# Nanobody design against archaeal ribonuclease P protein component 4

Target sequence: MSKRAGRRTQGHEKLARERIERLFTLAEESSKNNNPEESKRLVELARLIGKRYNQRLSKSQRIKICRKCNSFLNSGNSRNRLSPKGWKVVTCLDCGSIIRHRIQKREE

Starting nanobody, numbered sequentially along the chain: EVKLVESGGGLVQPGGSLRLSCAASGSISRFTNLGWYRQTPGKQRDLVADIDSGGNTDYGDSVKGRFTISRDNTKNTVYLQMNSLKPEDTAVYYCYGLSSSNILYWGQGTQVTVSS

Structure prediction before any mutation:
Amino acid sequence: MSKRAGRRTQGHEKLARERIERLFTLAEESSKNNNPEESKRLVELARLIGKRYNQRLSKSQRIKICRKCNSFLNSGNSRNRLSPKGWKVVTCLDCGSIIRHRIQKREE
Amino acid sequence: EVKLVESGGGLVQPGGSLRLSCAASGSISRFTNLGWYRQTPGKQRDLVADIDSGGNTDYGDSVKGRFTISRDNTKNTVYLQMNSLKPEDTAVYYCYGLSSSNILYWGQGTQVTVSS
């Protein structure tokens, strides 16, 4: 493997991760400011960057969005419940998608 | 670190009412879900009531129509109003909070006893 190619790929991957983080921050701000269409575009862009540079969204990022319609989830566009079996069930009210997440128990 | 502290438990007659409170040591806005489970000795905890940050509620089948969950963001407190209490409602009631990172926090529990 070429040393130059490996270093260039590492730099692009780090930059991609930083861009994704910034885009999630902006998407959250746009969502809070009642700009849902801008928020969706920012989430979409973050996901495209992740695909381009093979940078999967972190768990903390994935739980913040609807993967079907790119909505940044908030109290007004999601319904959240804790199922009797102990997982979180999220309904995206923008598209009706249902998402289930594992719950992490707090350590003692 | 967030702590949840329940209060309001006690002894009550069948048909009576009781209001449980759960105070958080920090802002409850950090939780996507707040709610109550209950546990009788030797059993798993059962969901009683859940409220999300948008005010959407969910209840266990056995308490639907009799219990009401609510939240007060200014006091960082979640409440469980329990009406038409039955002996079957006797349990330790635990408050919980589910963070935006899906970490589940529990309170210490408060005993509710429904007996003549």
């Amino acid at each position: 493997m070429s040393k130059r190619a490996g270093r260039r790929t590492q730099g692009h991957e780090k930059l991609a991760r930083e861009r994704i983080e910034r885009l999630f921050t902006l998407a959250e701000e746009s969502s809070k400011n009642n700009n849902p269409e801008e928020s969706k575009r920012l989430v979409e862009l973050a996901r495209l960057i992740g695909k381009r540079y093979n940078q999967r969204l972190s768990k903390s990022q994935r739980i913040k969005i609807c993967r079907k319609c790119n909505s940044f989830l908030n109290s007004g566009n999601s319904r959240n419940r804790l199922s009797p079996k102990g997982w979180k069930v999220v309904t995206c009210l923008d598209c009706g998608s249902i998402i289930r997440h594992r719950i992490q128990k707090r350590e003692e | 670190e967030v702590k949840l502290v329940e209060s309001g438990g006690g002894l009550v007659q069948p048909g009576g009412s009781l209001r449980l409170s759960c105070a958080a040591s920090g802002s409850i806005s950090r939780f996507t879900n707040l709610g109550w489970y209950r546990q009788t000795p030797g059993k798993q905890r059962d969901l009683v009531a859940d409220i999300d940050s948008g005010g959407n509620t969910d209840y266990g089948d056995s308490v639907k129509g009799r219990f009401t969950i609510s939240r007060d963001n200014t006091k960082n407190t979640v409440y469980l109003q329990m009406n038409s209490l039955k002996p079957e409602d006797t349990a330790v009631y635990y408050c919980y909070g589910l963070s935006s990172s899906n970490i589940l926090y529990w309170g210490q529990g408060t005993q509710v006893t429904v007996s003549s």

All structures, and every gain, loss or tie in binding, were computed rather than measured.

## CDR2 and the strand around target Asn80

Step 1 put glutamine in place of Asp52 in CDR2. The predicted effect on target engagement was a large drop from the starting design. Asp52 had packed against target Asn80 and hydrogen-bonded to its backbone, whereas the variant could not be placed reliably on the target. A longer, uncharged side chain may have fitted this close contact poorly.

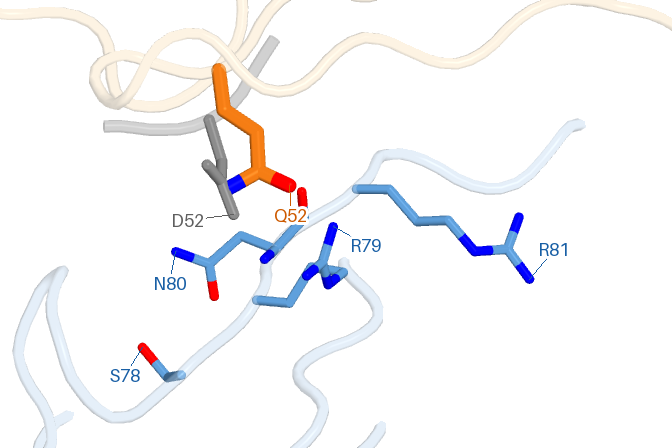
Glutamine in place of Asp52 near target Arg79 and Asn80, with the old side chain gray, the new one orange and target residues blue. These views use one predicted model apiece and draw its polar contacts as dashes; the text follows the consensus of the predictions, so the two can differ.

Step 2 put asparagine in place of Asp50 and glutamate in place of Asp52, both in CDR2. With these, binding was expected to decrease. Asp50 had only grazed the target, while Asn50 hydrogen-bonded to the backbone of target Asn80. Glu52 kept the old contacts and added a hydrogen bond to Asn80, plus packing and a salt bridge with target Arg79. These extra contacts did not explain the decline, and neither substitution was carried forward.

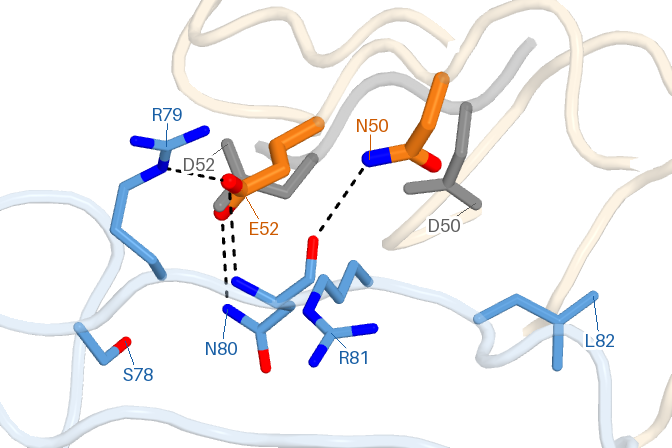
Asparagine in place of Asp50 and glutamate in place of Asp52, near target Arg79, Asn80 and Arg81.

In step 3, asparagine in place of Asp50, with leucine in place of Ser100 in CDR3, appeared inconsequential for predicted binding. Asn50 again bonded to the target's Asn80 backbone, and Leu100 only brushed target Ile63, as serine had. The tie suggested that Glu52 had been the costly part of step 2. The starting sequence remained the working design.

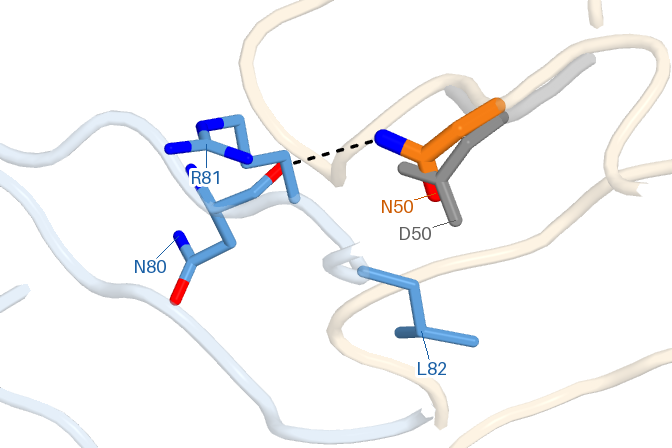
Asparagine in place of Asp50, near target Asn80, Arg81 and Leu82.

## CDR3 and the target's C-terminal segment

Step 4 put valine in place of Leu104 and arginine in place of Tyr105, both in CDR3. Predicted engagement fell below that of the working design. Like leucine, Val104 packed on target Ile103 and formed a backbone-to-backbone hydrogen bond with target Gln104. Arg105 lay against target Arg106 as tyrosine had, but brought two positive charges together. Repulsion was a plausible cause, although the smaller valine may also have contributed.

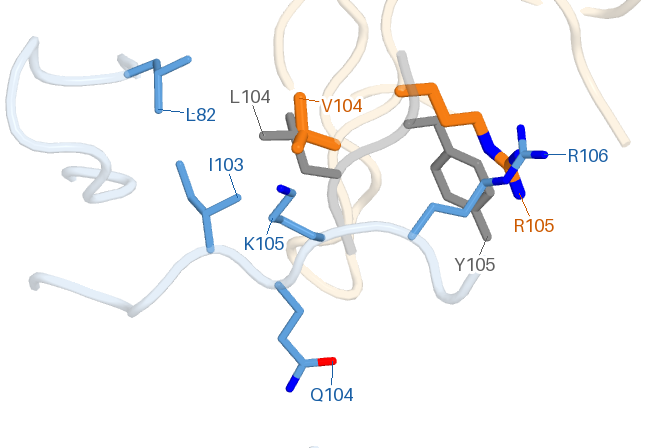
Valine in place of Leu104 and arginine in place of Tyr105, near target Ile103, Gln104 and Arg106.

Step 5 put threonine in place of Asn56 in CDR2 and proline in place of Leu104. Binding was expected to increase, and the variant became the working design. Thr56 packed on target Arg79, as asparagine had. Proline, lacking an amide hydrogen, gave up the backbone bond to target Gln104, but its ring rested against target Ile103, Gln104 and Arg106 and may have stiffened the loop.

Elsewhere, binder Thr32 gained packing on target Lys88, and binder Asn33 and Asp50 on target Leu82, while framework Tyr37 lost its contacts with target Leu82 and Ser83. This step alone could not divide the credit between the substitutions.

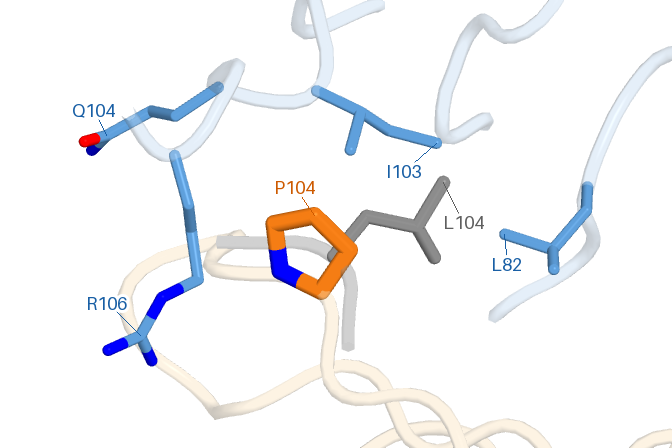
Proline in place of Leu104, near target Ile103, Gln104 and Arg106.

In step 6, proline in place of Asp58 in CDR2, with histidine in place of Pro104, appeared strongly detrimental to predicted binding. No dependable complex emerged. The pair removed both Asp58's salt bridge with target Arg81 and the proline ring lying against target Ile103, Gln104 and Arg106. Either loss, or backbone strain from the new proline, could have been responsible.

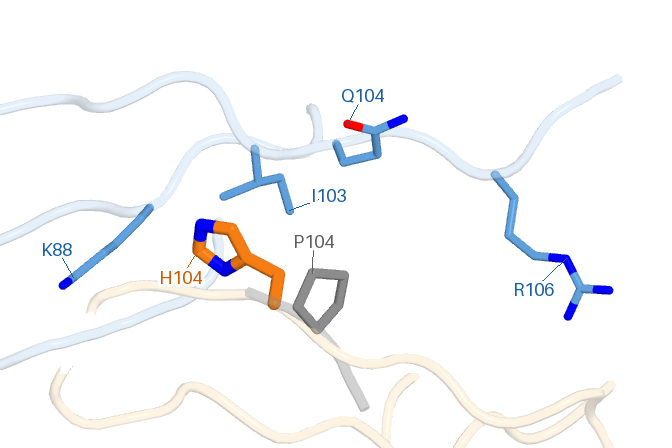
Histidine in place of Pro104, near target Ile103, Gln104 and Arg106.

## The surface around target Asn80 and Lys88

Step 7 put glutamate in place of Asn33 in CDR1 and glutamine in place of Asp52. Predicted engagement dropped steeply, and the binding position became uncertain. Both original residues had packed on target Asn80 and bonded to its backbone, with Asn33 also touching target Leu82. Since Gln52 alone had been similarly disruptive in step 1, little could be inferred about Glu33.

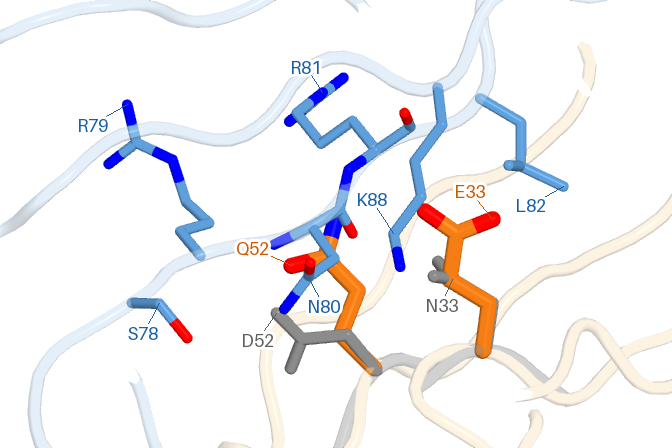
Glutamate in place of Asn33 and glutamine in place of Asp52, laid onto the earlier pose near target Asn80, Leu82 and Lys88.

Step 8 put leucine in place of Asn102 in CDR3. Binding was expected to increase, and the substitution joined the working design. Asparagine had hydrogen-bonded to target Lys88. Leucine instead packed among target Ile63, Lys88 and His101, keeping the backbone bond to target Gln104. Nonpolar contact, probably including the lysine's hydrocarbon stem, seemed to outweigh the lost hydrogen bond and the loss of binder Thr32's packing on Lys88.

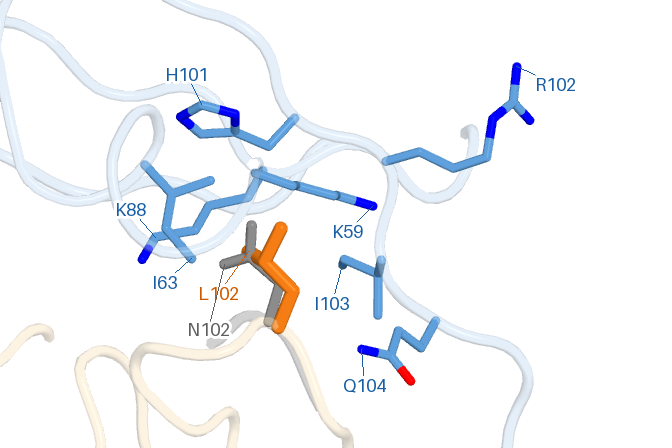
Leucine in place of Asn102, near target Ile63, Lys88 and His101.

In step 9, glutamine in place of Leu98 in CDR3 appeared highly detrimental to predicted binding. Leucine had packed against target Lys88 and Ile103, and the variant had no trustworthy bound arrangement. A polar amide probably could not stand in for that hydrophobic contact.

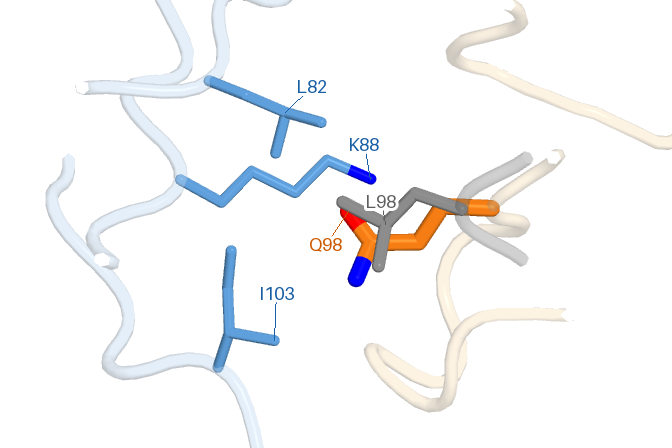
Glutamine in place of Leu98, near target Leu82, Lys88 and Ile103.

## The CDR2 and CDR3 sides of the interface

Step 10 put tyrosine in place of Ser53 in CDR2 and leucine in place of Ser100. Predicted engagement improved, and both entered the working design. Ser53 had scarcely reached target Ser75 and Asn80, whereas the larger tyrosine packed on the target loop at Asn74 and Ser75. Binder Thr32 regained its packing on target Lys88, and Asp52 added a hydrogen bond to target Asn80. Leu100 still only grazed target Ile63, making tyrosine the likelier contributor, though it was not tested alone.

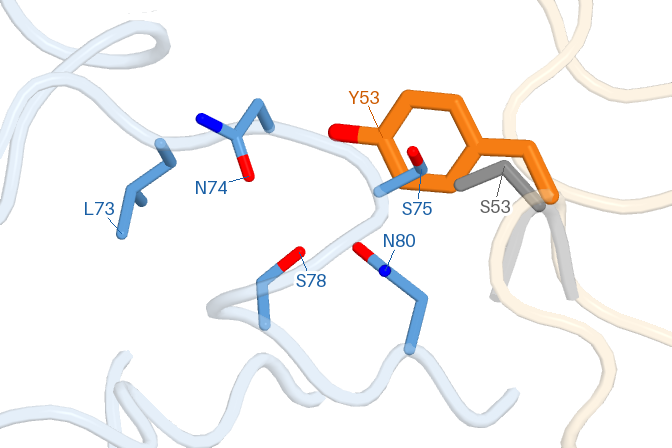
Tyrosine in place of Ser53, near target Asn74, Ser75 and Asn80.

Step 11 put leucine in place of Pro104, restoring the original residue. Binding was expected to decrease sharply. Leucine made backbone bonds with target Gln104 and Arg106 but packed only on target Ile103, where proline had packed on all three. Binder Ser101 lost its backbone bond to Gln104, and Asn33 and Tyr53 lost packing on target Leu82 and Asn74, respectively. This reversal showed that proline mattered in its own right, perhaps by helping to seat the whole binder.

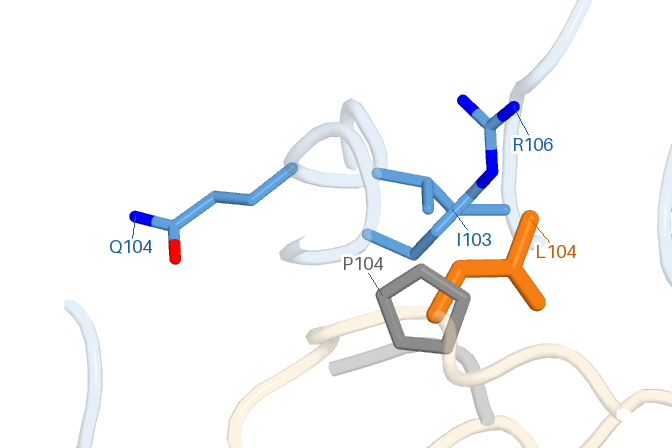
Leucine in place of Pro104, near target Ile103, Gln104 and Arg106.

In step 12, alanine in place of Leu34 in CDR1, with glutamine in place of Leu102, appeared very damaging to predicted binding. The variant could not be positioned with confidence. Leu34 had made no lasting target contact, while Leu102 had packed among target Ile63, Lys88 and His101. Losing that packing was a likely factor, though the similarly polar asparagine had once supported a complex there, and Ala34 might have disturbed the nanobody's core.

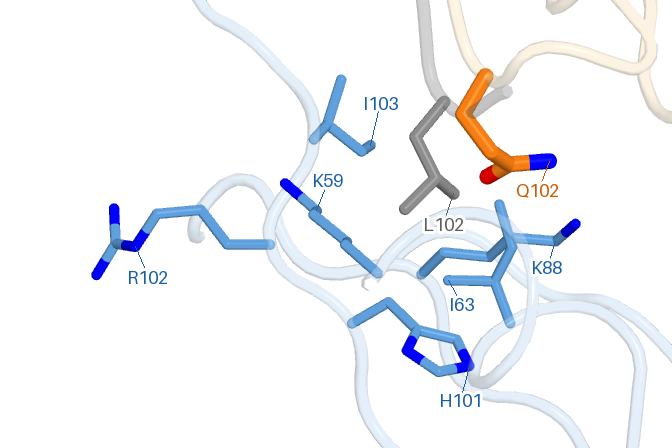
Glutamine in place of Leu102, laid onto the earlier pose near target Ile63, Lys88 and His101.

## The CDR2 turn, target Ser75 and Arg79

Step 13 put histidine in place of Tyr53 and glutamine in place of Gly54, both in CDR2. Predicted engagement was greatly reduced. His53 did not maintain tyrosine's packing on target Asn74 and Ser75. Where glycine had just skimmed Ser75, Gln54 packed on Asn74 and bonded to the backbone of target Leu73.

The binder shifted, and although its Asn33 gained a hydrogen bond to target Lys88, both Asn33 and Asp52 lost their bonds to the target's Asn80 backbone. Thr56 also left target Arg79. New contacts at the edge seemed to have cost more central ones.

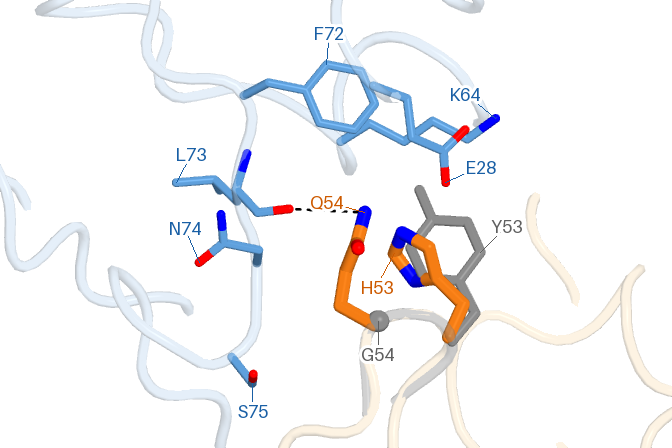
Histidine in place of Tyr53 and glutamine in place of Gly54 near target Leu73, Asn74 and Ser75, with the old binder laid onto the new pose.

Step 14 put alanine in place of Leu34 and tryptophan in place of Thr56. Binding was expected to stay level with the working design, which was retained. Position 34 still had no steady target contact, tryptophan packed on target Arg79 as threonine had, and binder Thr32 lost its packing on target Lys88. The tolerance of Ala34 here pointed to Gln102 as the main problem in step 12.

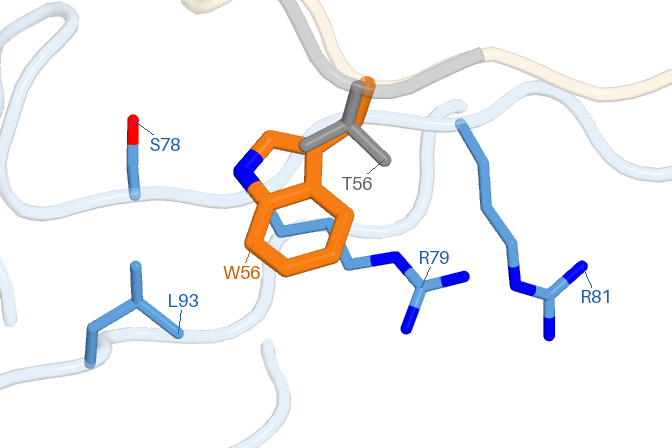
Tryptophan in place of Thr56, near target Arg79, Arg81 and Leu93.

In step 15, alanine in place of Gly54 appeared detrimental to predicted binding. Alanine came closer than glycine, packing on target Asn74 and forming a backbone bond with target Ser75. The binder's polar contacts were rearranged: Asn33 and Asp52 traded their bonds to the target's Asn80 backbone for a hydrogen bond and a salt bridge, respectively, with target Lys88. Asp50 gained a bond to Asn80, and Thr32 lost its bond to Lys88. Even a methyl group seemed enough to unsettle this network.

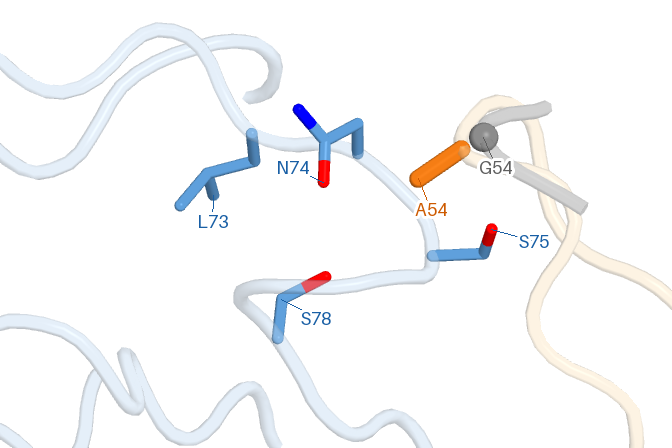
Alanine in place of Gly54 near target Asn74 and Ser75, with the old binder laid onto the new pose.

Step 16 put tryptophan in place of Thr56 on its own. Predicted engagement was comparable to that of the working design, and threonine stayed. Both residues packed on target Arg79, so the large ring apparently fitted without finding another partner.

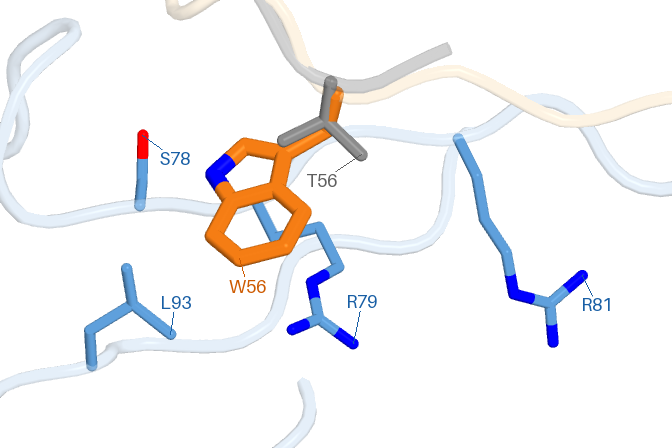
Tryptophan in place of Thr56, near target Ser78, Arg79 and Arg81.

Step 17 put histidine in place of Gly54. Binding was expected to fall substantially. Unlike glycine, histidine bonded to the backbone of target Ser75, Gly76 and Ser78 and packed on target Gly76 and Leu93. Binder Thr32 moved its packing from target Lys88 to Ser75 and Asn80, and Tyr37 replaced Asn33 against target Leu82. As in every variant at position 54, binder Asp52 lost its bond to the target's Asn80 backbone, suggesting that glycine's small size or flexibility preserved it.

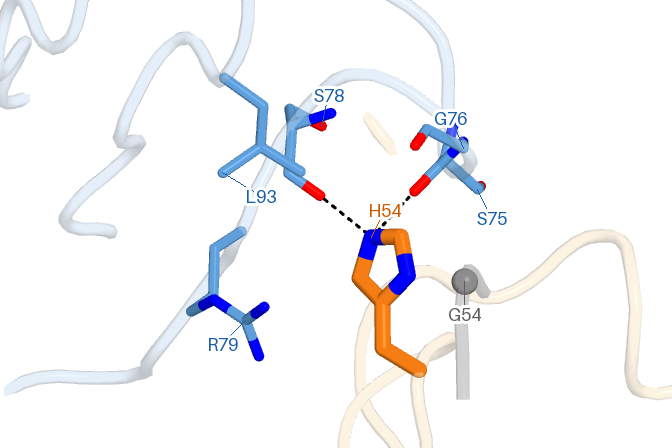
Histidine in place of Gly54, near target Ser75, Gly76, Ser78 and Leu93.

## CDR1 and target Lys88

In step 18, aspartate in place of Thr32 in CDR1 appeared strongly detrimental to predicted binding. Threonine had both hydrogen-bonded to and packed on target Lys88. Aspartate formed a salt bridge without that packing, and binder Tyr53 lost its hold on target Asn74 and Ser75. The charge pair apparently could not compensate.

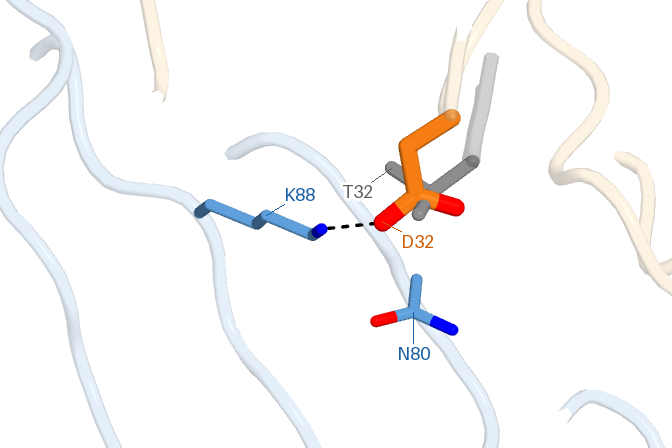
Aspartate in place of Thr32, near target Asn80 and Lys88.

## The interface as a whole

The best design was the one reached in step 10, carrying Tyr53, Thr56, Leu100, Leu102 and Pro104. Its interface was modelled with confidence, and it was predicted to bind far better than the starting nanobody.

Its sequence was: EVKLVESGGGLVQPGGSLRLSCAASGSISRFTNLGWYRQTPGKQRDLVADIDYGGTTDYGDSVKGRFTISRDNTKNTVYLQMNSLKPEDTAVYYCYGLSLSLIPYWGQGTQVTVSS

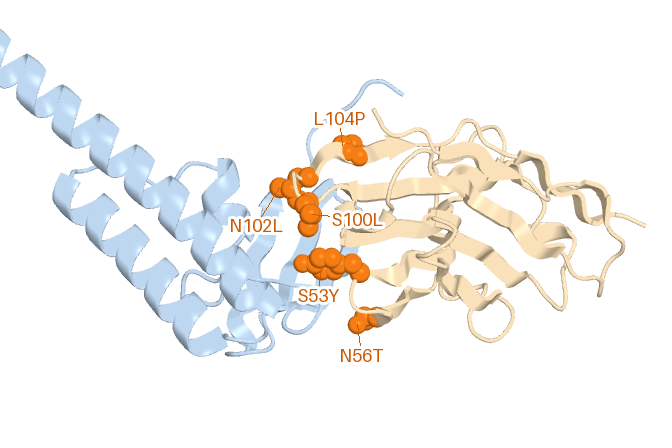
The final complex, with the target pale blue, the binder pale orange and side chains that differ from the start as orange spheres.

The predictions favored short polar side chains, binder Asn33 and Asp52, bonding to the backbone of target Asn80, with glycine kept at position 54. Around target Lys88 they favored packing: threonine at binder position 32 and leucines at 98 and 102, the leucines also reaching target Ile103, Ile63 and His101. Proline was preferred at binder position 104, against target Ile103, Gln104 and Arg106. Tyrosine at 53 probably helped by covering target Asn74 and Ser75, while position 56 accepted either threonine or tryptophan.

The predictions argued against longer side chains at binder position 52, any tested replacement of Gly54, aspartate at 32, glutamine at 98 and probably 102, and possibly a positive charge beside target Arg106. Added hydrogen bonds and salt bridges were no guarantee of a predicted gain, especially when they displaced existing packing or the bonds to the target's Asn80 backbone.